# Reviewing minibinder edits against a dioxygenase LigA domain

The site on this bacterial extradiol ring-cleavage dioxygenase LigAB LigA subunit domain-containing protein mixes nonpolar methionines, leucines and prolines with charged arginines. A binder has to shield the greasy side chains from water while leaving the charges solvated or paired.

Target sequence: MSIHTIEQALFEIASGPARAAQYKQDPQVFLAAYPLSDQEKTLILSMDVYEMIARSANPMLVMRAFTAVEGRERLPEYLRRLRQRDDIEQE

Starting 90-residue minibinder: SFEDLVEEFKEILKEIERNIKSDPGNQDLKDLESYLKKVIKQDEKAIAEGDKAYQRKQADDAKEVISILNDYLKKYRARKAAEKAMGLSH

Modelled complex:
Amino acid sequence: MSIHTIEQALFEIASGPARAAQYKQDPQVFLAAYPLSDQEKTLILSMDVYEMIARSANPMLVMRAFTAVEGRERLPEYLRRLRQRDDIEQE
Amino acid sequence: SFEDLVEEFKEILKEIERNIKSDPGNQDLKDLESYLKKVIKQDEKAIAEGDKAYQRKQADDAKEVISILNDYLKKYRARKAAEKAMGLSH
């Protein structure tokens, strides 16, 4: 429905290690608790940080959720995903 | 205070900008600079507008993001120090 619902899901993923582990164990079931469209679920499942932030998701919350799922060592990948749409846009 | 968290973001940004000057081909640093400028701009707007709900909500996020960024910078500094001690880029 809206970016607020995406942020609700991200907040729960980022709220602590237990919730992040529940998400990683079965992401589809975790996301079923939120009124997300199929497109919105796909954004979260793929961790499409660029598109979520382009839709006005809070950048700090998206980073917290990403690192909760992927690990802090993956911060360069978060930044690369944030940038990648800009690199492709010239076509 | 929330203002103190914003000052921590600004100090991190200053370090990132210095590192970009000495490591200009590092796109990860440029991406971090862009990210931090957006975060600081949002936070300063919330302070100027007196948006206490935003500030309260963001404080826990800000503390964790600062921790994430400091971890990154600690590892970055260690890599650069190791490269210098060996006398060349690894």

All structures and effects on binding described here are computed predictions, not laboratory measurements. Each design is made from and compared with the incumbent, the best design so far, which is initially the starting sequence.

## E to H at position 64, S to V at position 67, Y to H at position 72

These helix 3 edits bring a predicted loss and are dropped. The binder gives up a salt bridge from E64 and a hydrogen bond from S67, both to target R72, while its new H72 keeps target L75 and adds P76. Depriving the arginine of polar partners is a plausible cause, though no edit is isolated.

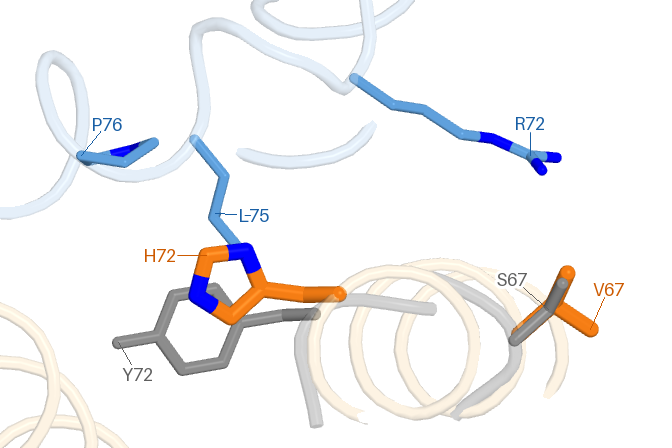
Y to H at position 72 and S to V at position 67, with old side chains gray, new ones orange and target R72, L75 and P76 blue. In every panel, a dashed line is a polar contact in that particular model; some don't hold up in repeat predictions, and the text doesn't count them.

## K to N at position 57, V to P at position 65, D to W at position 71

Predicted affinity falls, and the incumbent stays. Binder W71 reaches target R72 and E73, but binder I68 loses target M63 and L75. Proline lacks a backbone hydrogen bond donor and may distort helix 3.

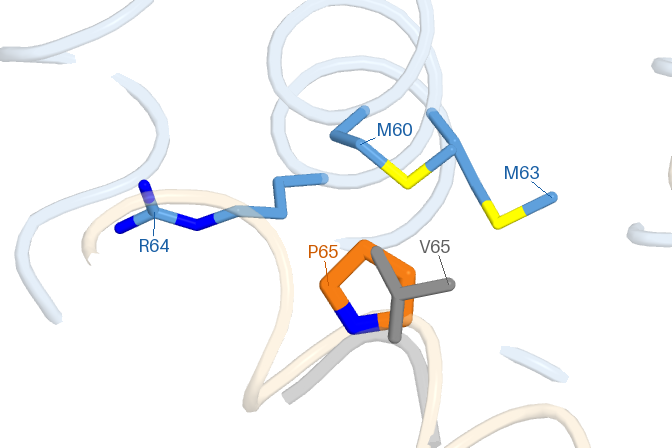
V to P at position 65, beside target M60, M63 and R64.

## Y to H at position 35, Q to R at position 58, I to R at position 68

This set is predicted to destabilize the complex greatly, leaving no reliable binding geometry. In the incumbent, Y35 and I68 both touch target M63, and binder Q58 hydrogen-bonds to target N58. Arginine at 68 would put positive charge against nonpolar surface beside target R72, one possible cause among several.

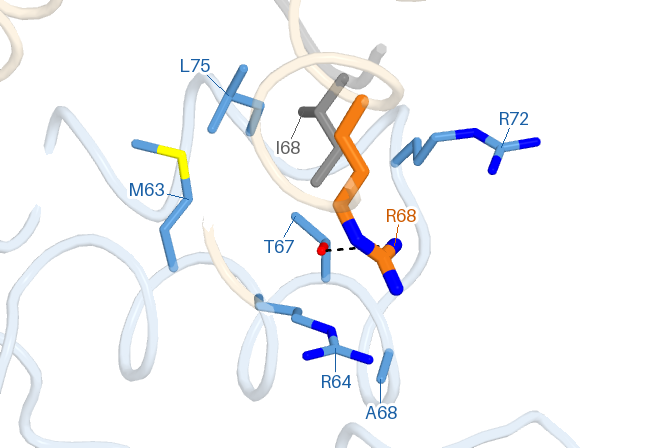
I to R at position 68, among target M63, T67, R72 and L75.

## L to W at position 32, V to Y at position 65

The pair gives a large predicted loss. Binder L32 normally rests on target L79, and binder V65 on target M60 and M63. The aromatic rings may be too large for these places, but the modelled complex is too uncertain to show a clash.

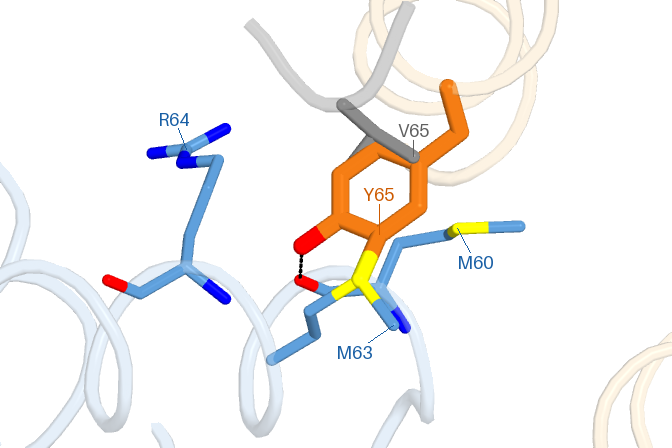
V to Y at position 65, near target M60, M63 and R64.

## D to V at position 31, A to Y at position 62

Predicted affinity is about level, so neither edit is kept. Binder D31's salt bridge to target R83 disappears, but binder D28 takes it over, perhaps compensating. Binder Y62 lies against target M60, which alanine only grazes.

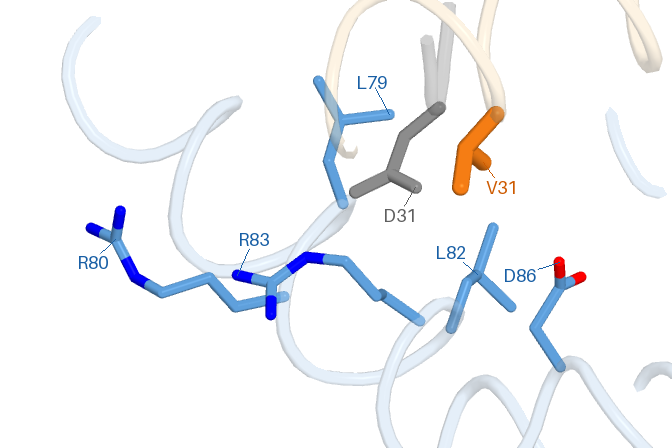
D to V at position 31, with target L79, L82 and R83.

## A to W at position 62

This single helix 3 edit causes a large predicted loss. Alanine's marginal contact with target M60 gives way to a binder that cannot be placed reliably. Since tyrosine is tolerated in the previous design, the trouble may be tryptophan's wider double ring.

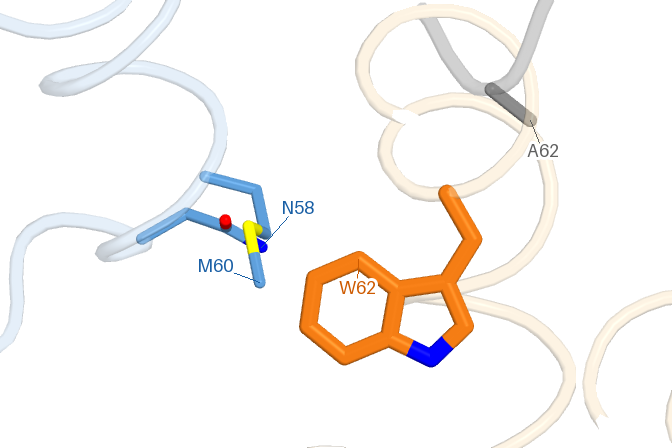
A to W at position 62, beside target N58 and M60.

## Q to R at position 27, D to Y at position 61, I to E at position 68

The combination is predicted to destabilize the complex, and the new contacts are uncertain. Tyrosine cannot reproduce binder D61's salt bridge to target R64, glutamate charges a packing position, and binder R27 would face target R83. Any of these could contribute.

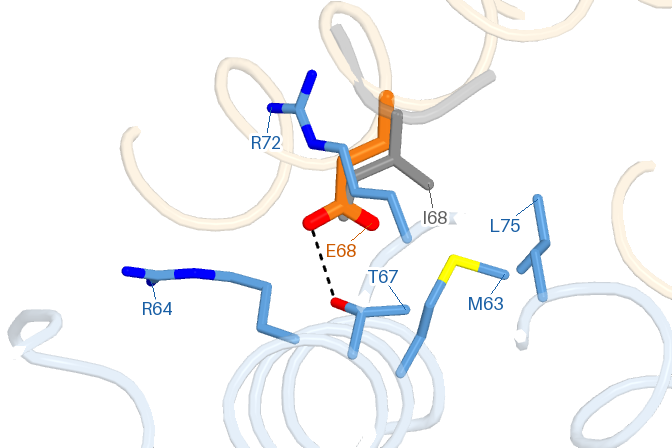
I to E at position 68, among target M63, T67, R72 and L75.

## Y to W at position 35

A large predicted gain makes this the new incumbent. The helix 2 tyrosine touches only target M63, whereas tryptophan spans target P59, M60, M63, Y78 and L79 and hydrogen-bonds to Y78. Its broad ring apparently fills an underused hydrophobic pocket.

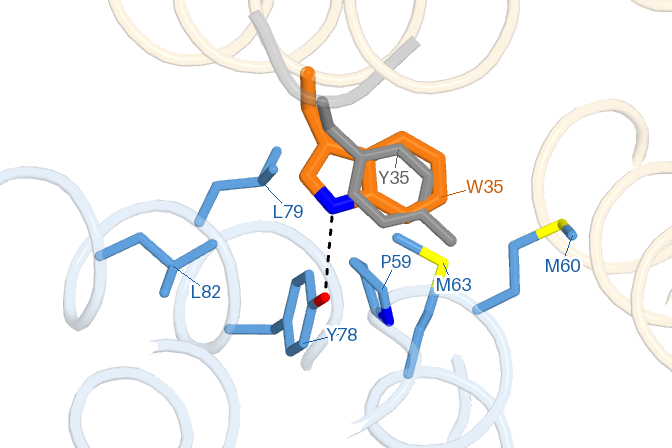
Y to W at position 35, with target P59, M60, M63, Y78 and L79.

## F to Y at position 9, D to E at position 31, L to T at position 32

Predicted affinity falls steeply, and no dependable arrangement emerges. The incumbent's F9 covers target M60 and its L32 covers target L79, so hydroxyl groups may suit both places poorly. Lengthening binder D31 could also disturb its salt bridge to target R83.

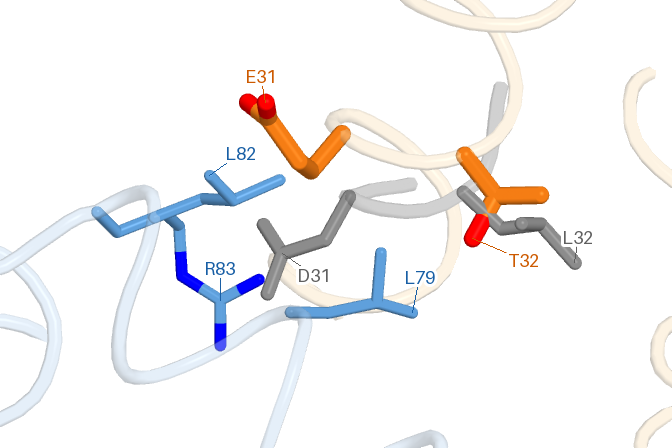
D to E at position 31 and L to T at position 32, near target L79, L82 and R83.

## I to V at position 68

Removing one carbon produces a predicted loss, so isoleucine stays. From helix 3 it contacts target M63, R64, T67 and R72, while valine retains only R72. Both are hydrophobic, which suggests that reach matters here.

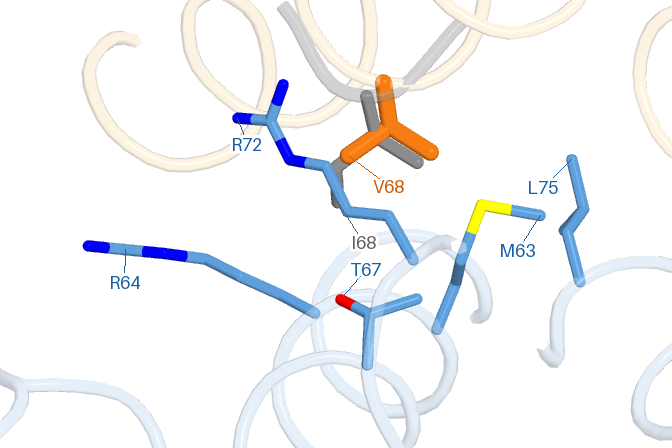
I to V at position 68, among target M63, R64, T67 and R72.

## W to Y at position 35, Q to H at position 58

Predicted affinity rises, and both edits enter the incumbent. Binder Y35 keeps tryptophan's packing partners except target M60, and its hydrogen bond goes to the backbone of target P59. Binder H58 rests against target N58, whose hydrogen bond now comes from binder Y54. Binder V39 and D43 gain target P59 and M60, respectively.

This design differs from the start only by H58, so histidine accounts for the predicted gain over that sequence, perhaps by letting helix 2 seat more closely. Whether tyrosine beats tryptophan alongside H58 is untested.

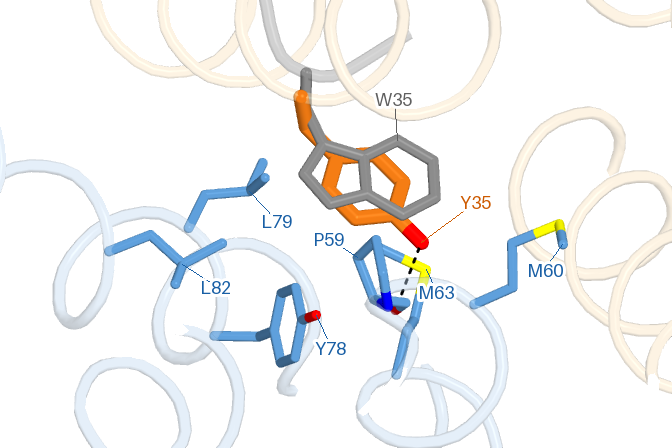
W to Y at position 35, with target P59, M63, Y78 and L79.

## F to V at position 9, Q to A at position 42, A to F at position 62

The result is a large predicted loss. Shortening binder F9 and Q42 removes their respective contacts with target M60 and P59, while binder F62 still meets M60. Lost coverage may be responsible, although crowding by the new ring cannot be excluded.

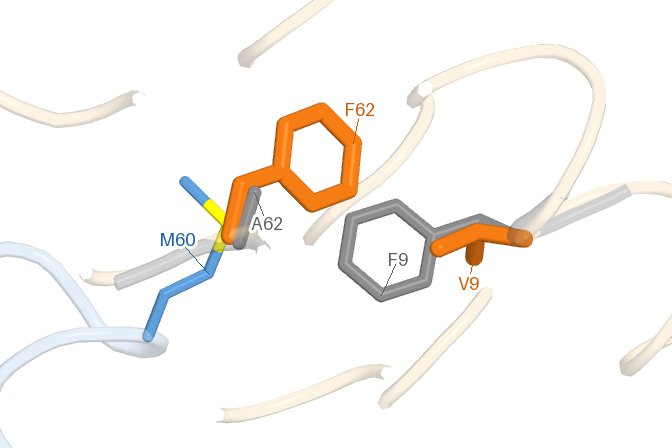
A to F at position 62 and F to V at position 9, around target M60.

## Y to L at position 35, K to Y at position 38

These helix 2 edits leave predicted affinity essentially unchanged and are not retained. Binder L35 trades tyrosine's hydrogen bond and broad packing for target L82 alone. Binder Y38 reaches target P59, where lysine has no lasting contact, possibly offsetting the cost.

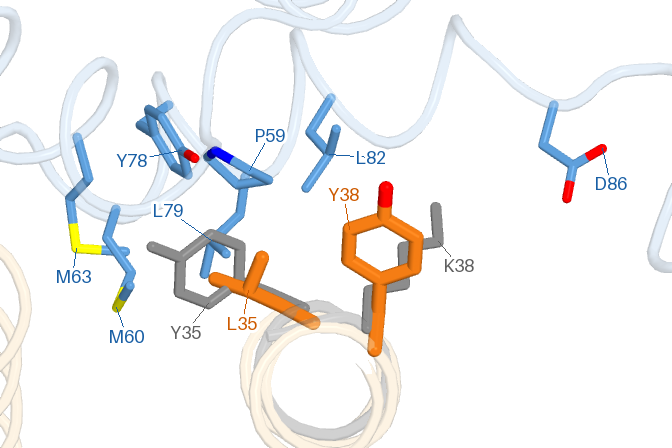
Y to L at position 35 and K to Y at position 38, near target P59, M63 and L82.

## Y to L at position 54, K to Y at position 57

Together these helix 3 edits are predicted to destabilize the complex. Binder Y54's hydrogen bond to target N58 and binder K57's salt bridge to target E7 both vanish, and neither replacement holds a contact. A new hydrogen bond from binder D61 to target N58 apparently does not make up the difference.

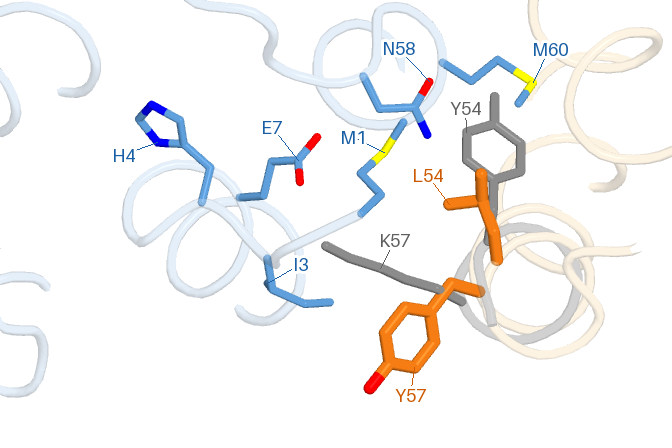
K to Y at position 57 and Y to L at position 54, with target E7 and N58.

## I to V at position 16, K to M at position 38, Q to L at position 42

This trio is predicted to stabilize the complex and becomes the incumbent. Unlike lysine, binder M38 settles on target P59 and L82. Binder L42 keeps glutamine's contact with P59, and binder L69 gains target L75. More nonpolar cover around the proline is a likely explanation. Position 16, in helix 1, has no persistent target contact before or after, but could act indirectly.

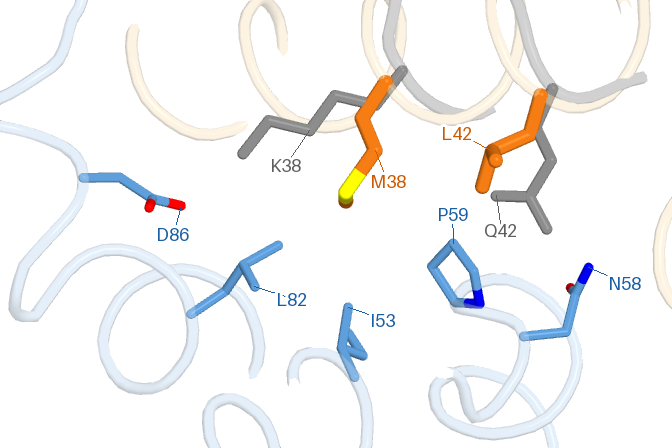
K to M at position 38 and Q to L at position 42, beside target P59 and L82.

## Y to I at position 72

Predicted affinity falls, so tyrosine remains. Either side chain contacts target L75 from helix 3, but with isoleucine, binder L69 loses its own contact there. The ring may help hold this end of the helix against the target.

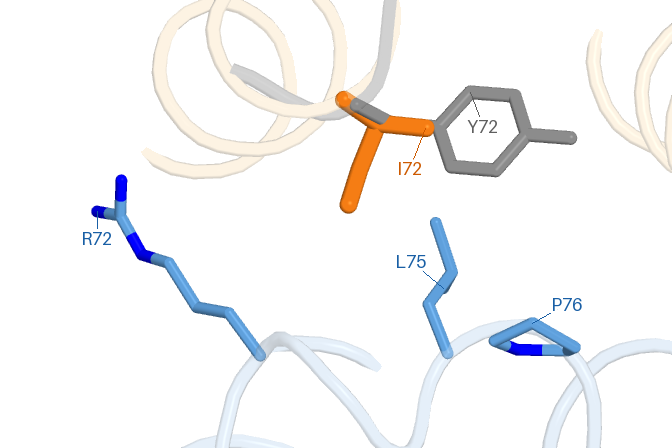
Y to I at position 72, near target R72, L75 and P76.

## The retained edits and what the predictions favor

The best design overall carries I to V at position 16, K to M at position 38, Q to L at position 42 and Q to H at position 58, for a large predicted gain over the start.

Final sequence: SFEDLVEEFKEILKEVERNIKSDPGNQDLKDLESYLKMVIKLDEKAIAEGDKAYQRKHADDAKEVISILNDYLKKYRARKAAEKAMGLSH

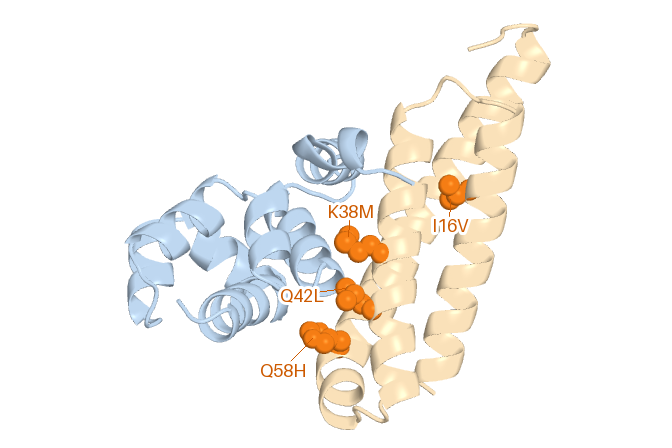
The final complex, with the target pale blue, the binder pale orange and side chains that differ from the start as orange spheres.

The predictions favor broad nonpolar coverage of target P59, M60, M63 and the nearby leucines. Binder position 35 suits an aromatic ring that can donate a hydrogen bond, although leucine is tolerated together with Y38. Position 68 prefers isoleucine's reach, 72 prefers tyrosine to isoleucine, and 58 prefers histidine to glutamine alongside Y35. Binder F9, L32, M38, L42 and V65 complete the hydrophobic face, though support for each comes from combined edits.

Around that face, the predictions favor keeping polar partners: binder acids at 31, 61 and 64 for target R83, R64 and R72, and binder S67, Y54 and K57 for target R72, N58 and E7, respectively. They argue directly against tryptophan at 62 and valine at 68. With less certainty, they also discourage charge at 68, proline at 65, large rings at 32 and 65, and smaller or more polar side chains at 9 and 32.